Nanobody substitutions against a LytTR family protein

The target is a LytTR family DNA-binding domain-containing protein from Spirosomataceae: MESYSSYSVKQATRATAASYSPTLQGTDIAIYIMGQIQWLSPDEITCLEGEGNYTYVYTCRGKRFLVSRTLKSLTEHLNDTFLRVHKSYIVNTGYIVDRIDDDRVIRLVCGKEVVVARRKIKEIAELLNLYQGRISA

The starting nanobody, numbered sequentially along its chain, is: QVQLVETGGGLVQPGGSLRLSCAASGFTISNLIMGWARQVPGKGLEWVSRIGGFDYALYQDSVKGRFTISRDNAKSTVYLQMNSLKPEDTAVYYCAKIGFSGGKLIDLWGQGTQVTVSS

In silico complex, binder last:
């Protein structure tokens, strides 16, 4: 394959202003605690775990919140650091600290381990390798 | 228009220090995945360090303890403090912003700054 390192050097110009859309910054998510609204920034979120009509939201400080919104509904608040790795999991790639079990599992800074969908393992591993600057030979 | 511009490279002796700066324009860098990669002569591009949410930082093993990534959101600038430099750190250093849209990689790279570590 034509070298991926020449892709990286030349592709730095591929992401120029003409072909590049600014990333969404995301928006805060309302969380209800003791009858009051608290706002959770996507920056604090390590992953989202869908469960039916509810979503568990995990934070970098080790907390978990249950939000009565679907995983799909919450995606509009997220910025471009988030990557869906499973029908039930969206991870914030800024908080990935390890990739284990032949890329089947992603470990986050908060200690949570997230399973990558079997059919997505290769695709997700390749995407994550790209932002590490490595080149597939 | 969006761009990343690296500065601060140069010639330095082994054991010396440099601080690289990456100025972003056209977007806010807060909480985005930003990082530094380097192109070693005759080799491919390799990641050196990245900074993510709440400024959580990761480093390639060969630079851990010597290099520090940081950012100043008010100045839209990412820094790489490089201490105890070795000849093998000689490379063109690129600043990058990495993101995903629809499951696809979206990246933005600067044009690079040369770092040469030599006596």

All structures and effects on binding described here are computed predictions, not measurements.

What does N31G/G103L/D107V do to the starting nanobody? It ranks far better and becomes the template for further substitutions. In CDR3, L103 reaches target L83, E123 and I124 where glycine made little contact, and V107 meets target A12. In CDR1, G31 gives up a hydrogen bond to target D43. Burying the leucine plausibly helps, although the three substitutions are not tested separately.

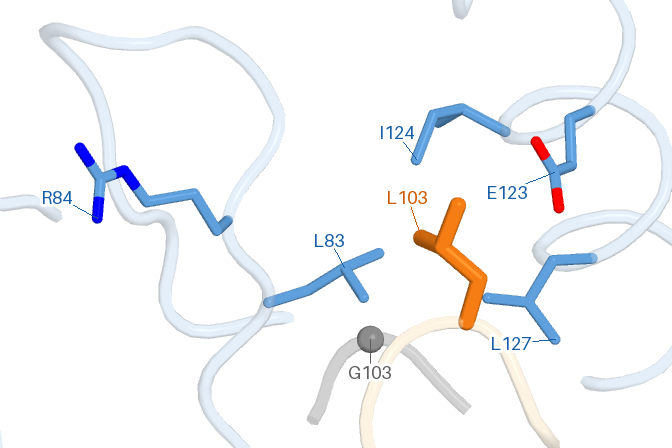
G103L near target L83, E123 and I124, with the old residue gray, the new one orange and target residues blue. These views use one predicted model apiece and draw its polar contacts as dashes; the description keeps to bonds found in a majority of the models.

How does L32Y/Y56F/L108I compare with this template? It ranks worse and is not kept. Y32 in CDR1 gains a hydrogen bond to the target's L24 backbone and rests against Q25, N79 and D80, but binder T28 loses a bond to Q25. In CDR3, I108 keeps target Y20 and loses A15, while F56 in CDR2 retains target V97. The losses may outweigh what the tyrosine adds.

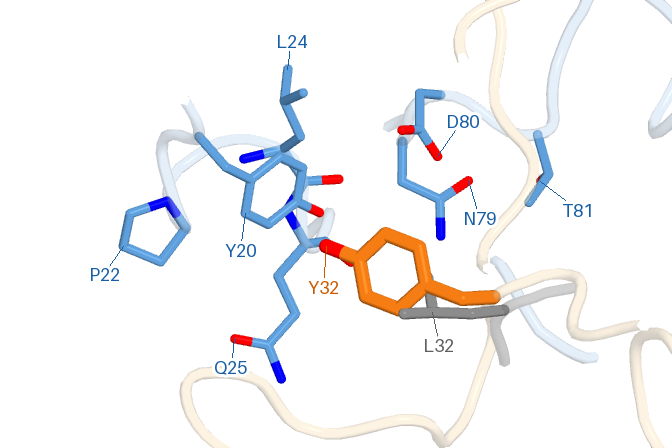
L32Y beside target L24, Q25, N79 and D80.

What happens with G31A/L105Y? Predicted affinity falls, so the template stays. A31 reaches target Y95, and Y105 in CDR3 trades target L130 for L127 while keeping Y131. The nanobody shifts, separating its V2, T28 and I33 from target Y20, Q25 and T81, respectively. Despite some new contacts, the extra bulk at one or both sites seems to disturb the wider fit.

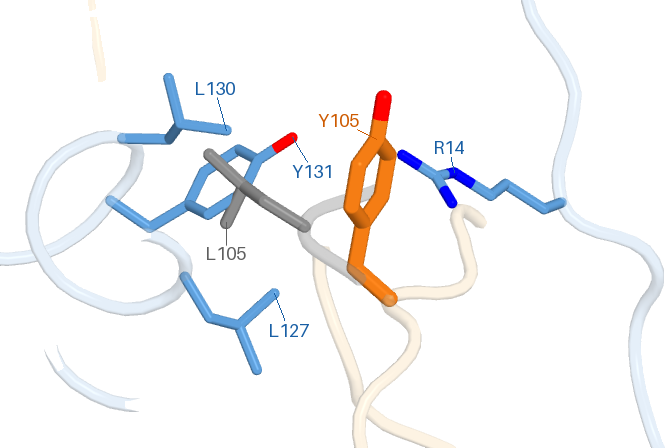
L105Y with target L127, L130 and Y131.

And G52A/F54V, both in CDR2? This mutant is predicted to bind much more tightly and becomes the template. A52 lies against target G94, which glycine only grazed. F54 contacted target E44 and C60, whereas V54 contacts D43 and E44 and hydrogen-bonds through its backbone to Y95. Binder W47 and R50 also gain bonds to target Y131. Together, the compact side chains may let the loop sit closer.

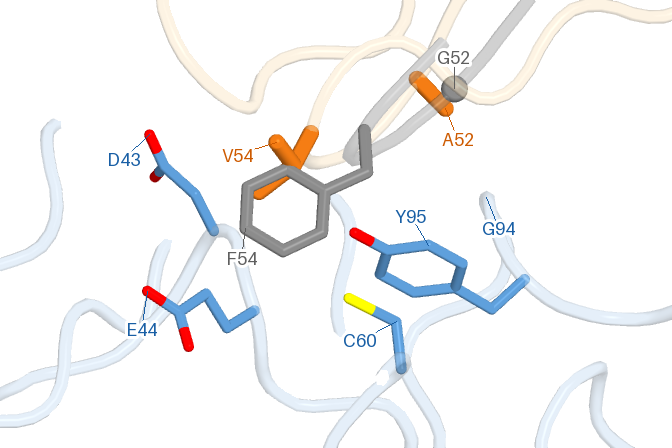
G52A and F54V among target D43, E44, C60, G94 and Y95.

Where does R50L/Y59R/G99R rank? Far worse, and it is dropped. In the template's CDR2, R50 hydrogen-bonds to target Y131 and lies against I135, and Y59 pairs backbones with target S136. G99 in CDR3 only brushes target D80. The mutant cannot be placed reliably on the target, so its contacts are unknown. Losing the R50 bonds and crowding position 99 are both possible causes.

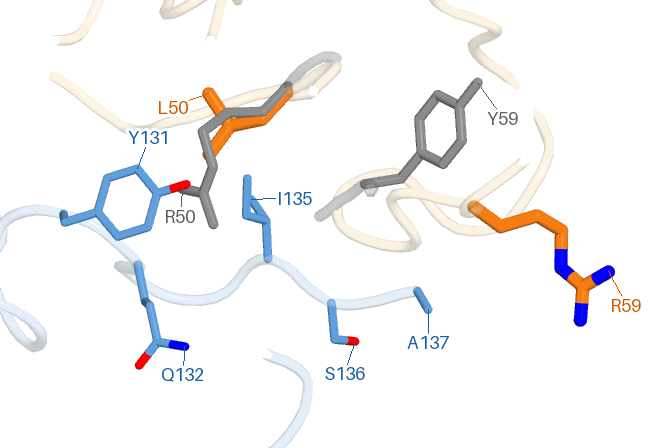
R50L and Y59R overlaid on the template's pose, near target Y131, I135 and S136.

What is the effect of Y59W/L108S? The pair is predicted to be very damaging, leaving the template unchanged. W59 loses the backbone bond to target S136, while neither residue at position 108 has a lasting contact. The nanobody moves, its R50 and L58 leave target I135, and R50 loses a bond to Y131. This suggests that the hold on the target's C-terminal tail matters.

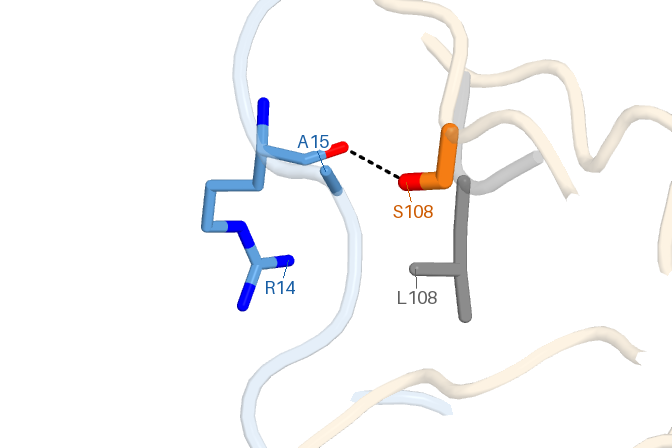
L108S with target R14 and A15.

How does S30K/L58Q fare? It outperforms the template in silico and replaces it. In CDR1, S30 hydrogen-bonded to target D43, whereas K30 forms a salt bridge with it and a backbone bond to target Q25. In CDR2, Q58 keeps leucine's contacts with target I135, S136 and A137 and adds a hydrogen bond to the I96 backbone. Both supply a suitable polar partner, and either could account for the gain.

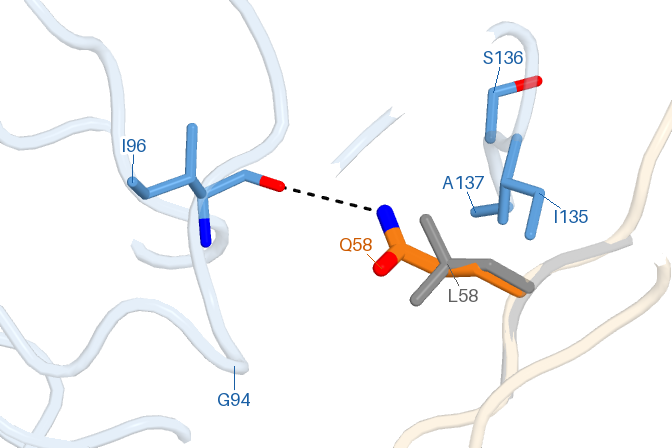
L58Q beside target I96, I135, S136 and A137.

What comes of Y56F/V107D? It ranks about the same, and the template is retained. F56 meets target Y95, V97, V109 and A137 just as tyrosine does, so the hydroxyl looks dispensable. Position 107 only skims target A12 as either valine or aspartate. Since the starting aspartate returns at no evident cost, the first mutant's gain may owe more to N31G or G103L.

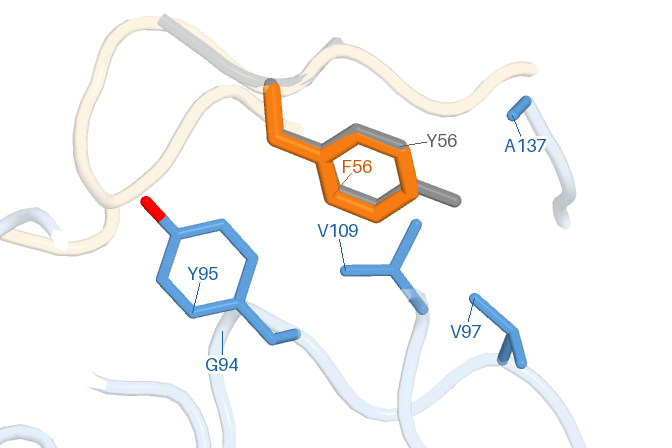
Y56F against target Y95, V97, V109 and A137.

What about T28H/K30N in CDR1? This mutant is predicted to bind more weakly and is set aside. H28 keeps the backbone bond to target Q25 but lacks threonine's side-chain bond. Shorter and uncharged, N30 loses both the salt bridge to target D43 and its own bond to Q25. The nanobody shifts and sheds contacts with target S136 and A137, suggesting that these CDR1 links help position the whole binder.

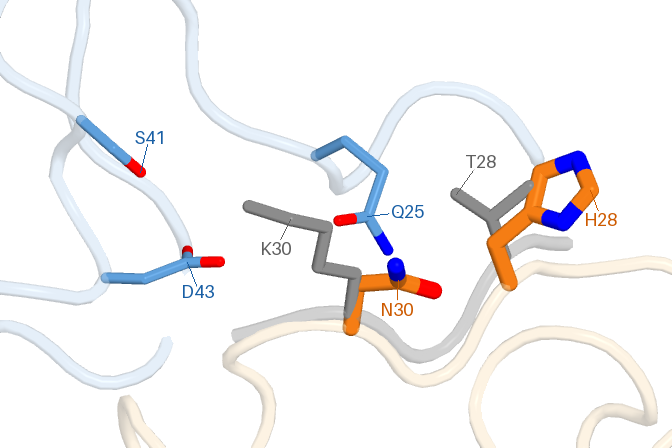
T28H and K30N near target Q25, S41 and D43.

How does the template respond to G31R/I33V? Predicted affinity falls sharply, and neither substitution is kept. R31 contacts target D43 and hydrogen-bonds to Y95, but the binder moves and its K30 loses the salt bridge to D43. Also in CDR1, V33 keeps only target Y131, where isoleucine reached T81, T93 and G94 as well. Arginine may displace its neighbor, while valine may be too short for its site.

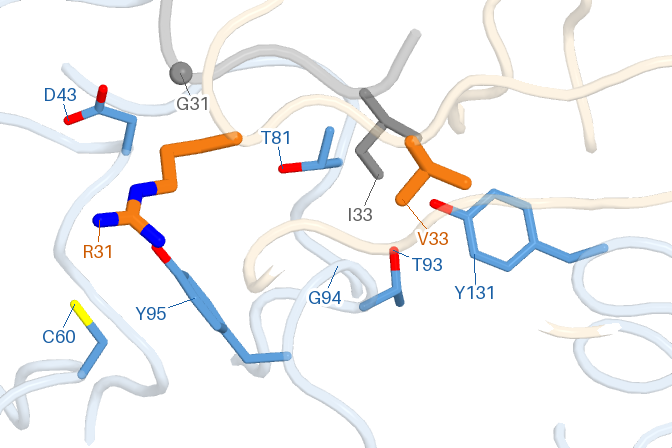
G31R and I33V with target D43, T81, T93, G94, Y95 and Y131.

What does I29N/R50L/K97L do? It ranks far worse and is discarded. No reliable complex is predicted, so only the old contacts can be read. I29 in CDR1 hardly meets the target, but R50 bonds to target Y131 and Q132, and K97 in CDR3 forms a salt bridge with target D80. Leucine side chains can make none of these bonds. Both mutants containing R50L behave alike, which implicates it without isolating it.

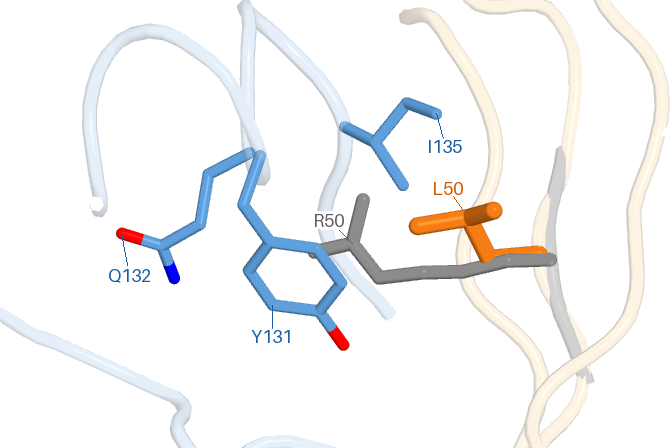
R50L superimposed on the template's pose, beside target Y131, Q132 and I135.

Where does G31D/Y59T/L108D stand? It underperforms in silico, so the template holds. D31 gains a backbone bond to target N79 but puts a negative charge beside target D43, probably causing repulsion. T59 loses the backbone pairing with target S136, and binder Y56 and Q58 lose tail contacts too. D108 gives up only a faint contact with target Y20.

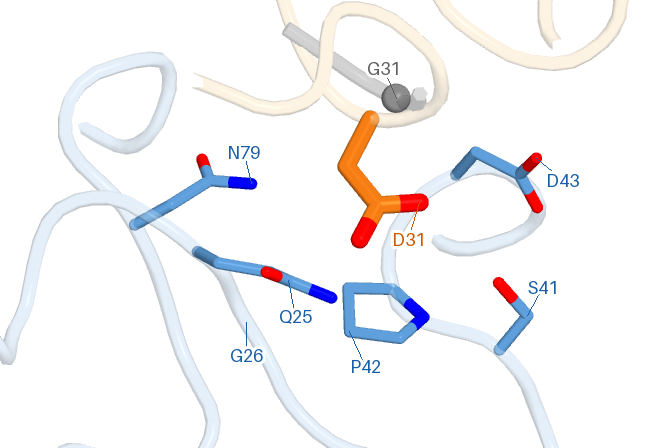
G31D near target Q25, D43 and N79.

And Y56F/V107L? The pair is predicted to be tolerated, ranking about level with the template, which stays. F56 again preserves the ring's contacts. L107 reaches target Y7, where valine only grazed A12 and A15, and binder L103 gains target L83. The contacts do not explain why these additions bring no benefit.

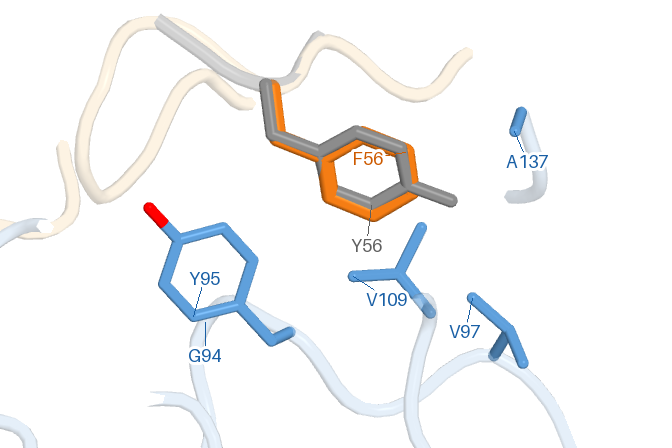
Y56F with target G94, Y95, V97, V109 and A137.

What follows from A52R/V54L? The mutant is predicted to bind much more weakly and is not carried forward. R52 adds hydrogen bonds to the backbone of target G94 and I96. However, L54 merely rests against target Y95, losing valine's backbone bond there and its contacts with D43 and E44. Binder W47 and R50 also lose bonds to target Y131. The longer side chains may prop CDR2 out of position.

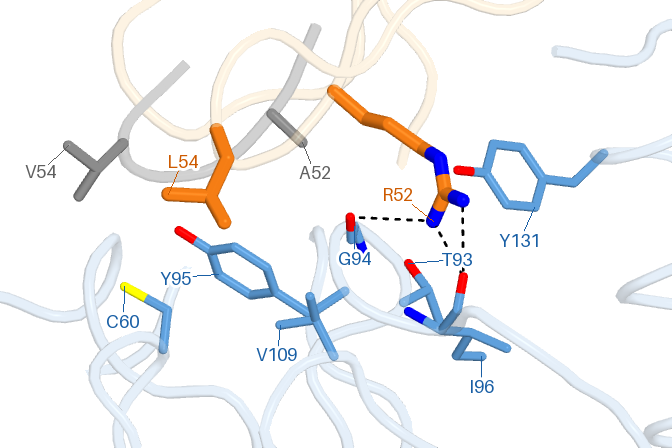
A52R and V54L among target G94, Y95, I96 and Y131.

How does G31R/L105Y perform? It ranks far worse, and the template stands. R31 again engages target D43 and Y95, while binder L32 again loses target N79. Y105 keeps target L130 but exchanges Y131 for L127. Each substitution has already appeared in a lower-ranking mutant, but neither alone, so either may be responsible.

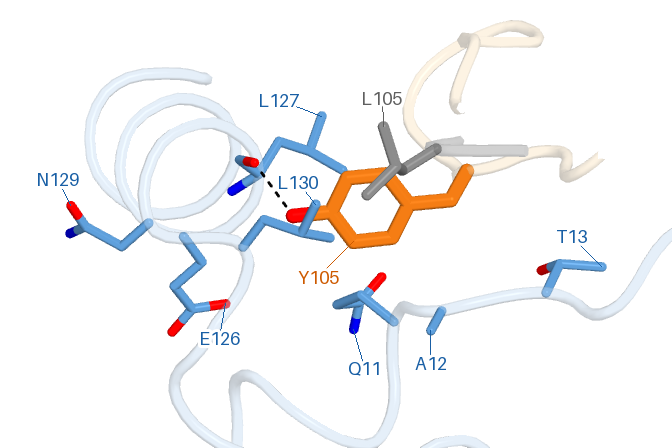
L105Y beside target A12, L127 and L130.

Which design ranks best overall? It carries S30K/N31G/G52A/F54V/L58Q/G103L/D107V and ranks far better than the start, with a confidently predicted interface. Its sequence is: QVQLVETGGGLVQPGGSLRLSCAASGFTIKGLIMGWARQVPGKGLEWVSRIAGVDYAQYQDSVKGRFTISRDNAKSTVYLQMNSLKPEDTAVYYCAKIGFSGLKLIVLWGQGTQVTVSS

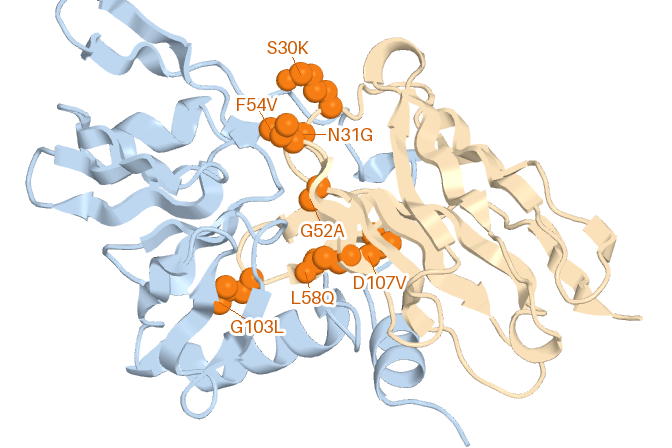
The final complex, with the target pale blue, the binder pale orange and side chains that differ from the start as orange spheres.

What does this target want from a binder? The predictions favor hydrophobic binder residues I33, I98, F100 and L105 around target Y131, with hydrogen bonds to it from W47 and R50, and L103 against target E123 and I124. They favor lysines at binder positions 30 and 97, opposite target D43 and D80, and a hydrogen-bonding T28 beside target Q25. The target's tail is held by a polar Q58 and the backbone of Y59. Binder position 56 accepts tyrosine or phenylalanine, and 107 appears permissive.

Near target D43, G94 and Y95, the predictions favor compact binder residues: G31, A52 and V54. They argue against bulk at those positions, negative charge at 31, shortening I33, and replacing R50, Y59 or L105, though each preference is inferred from combined substitutions. Throughout, they tend to favor new contacts that leave the binder's main anchors in place.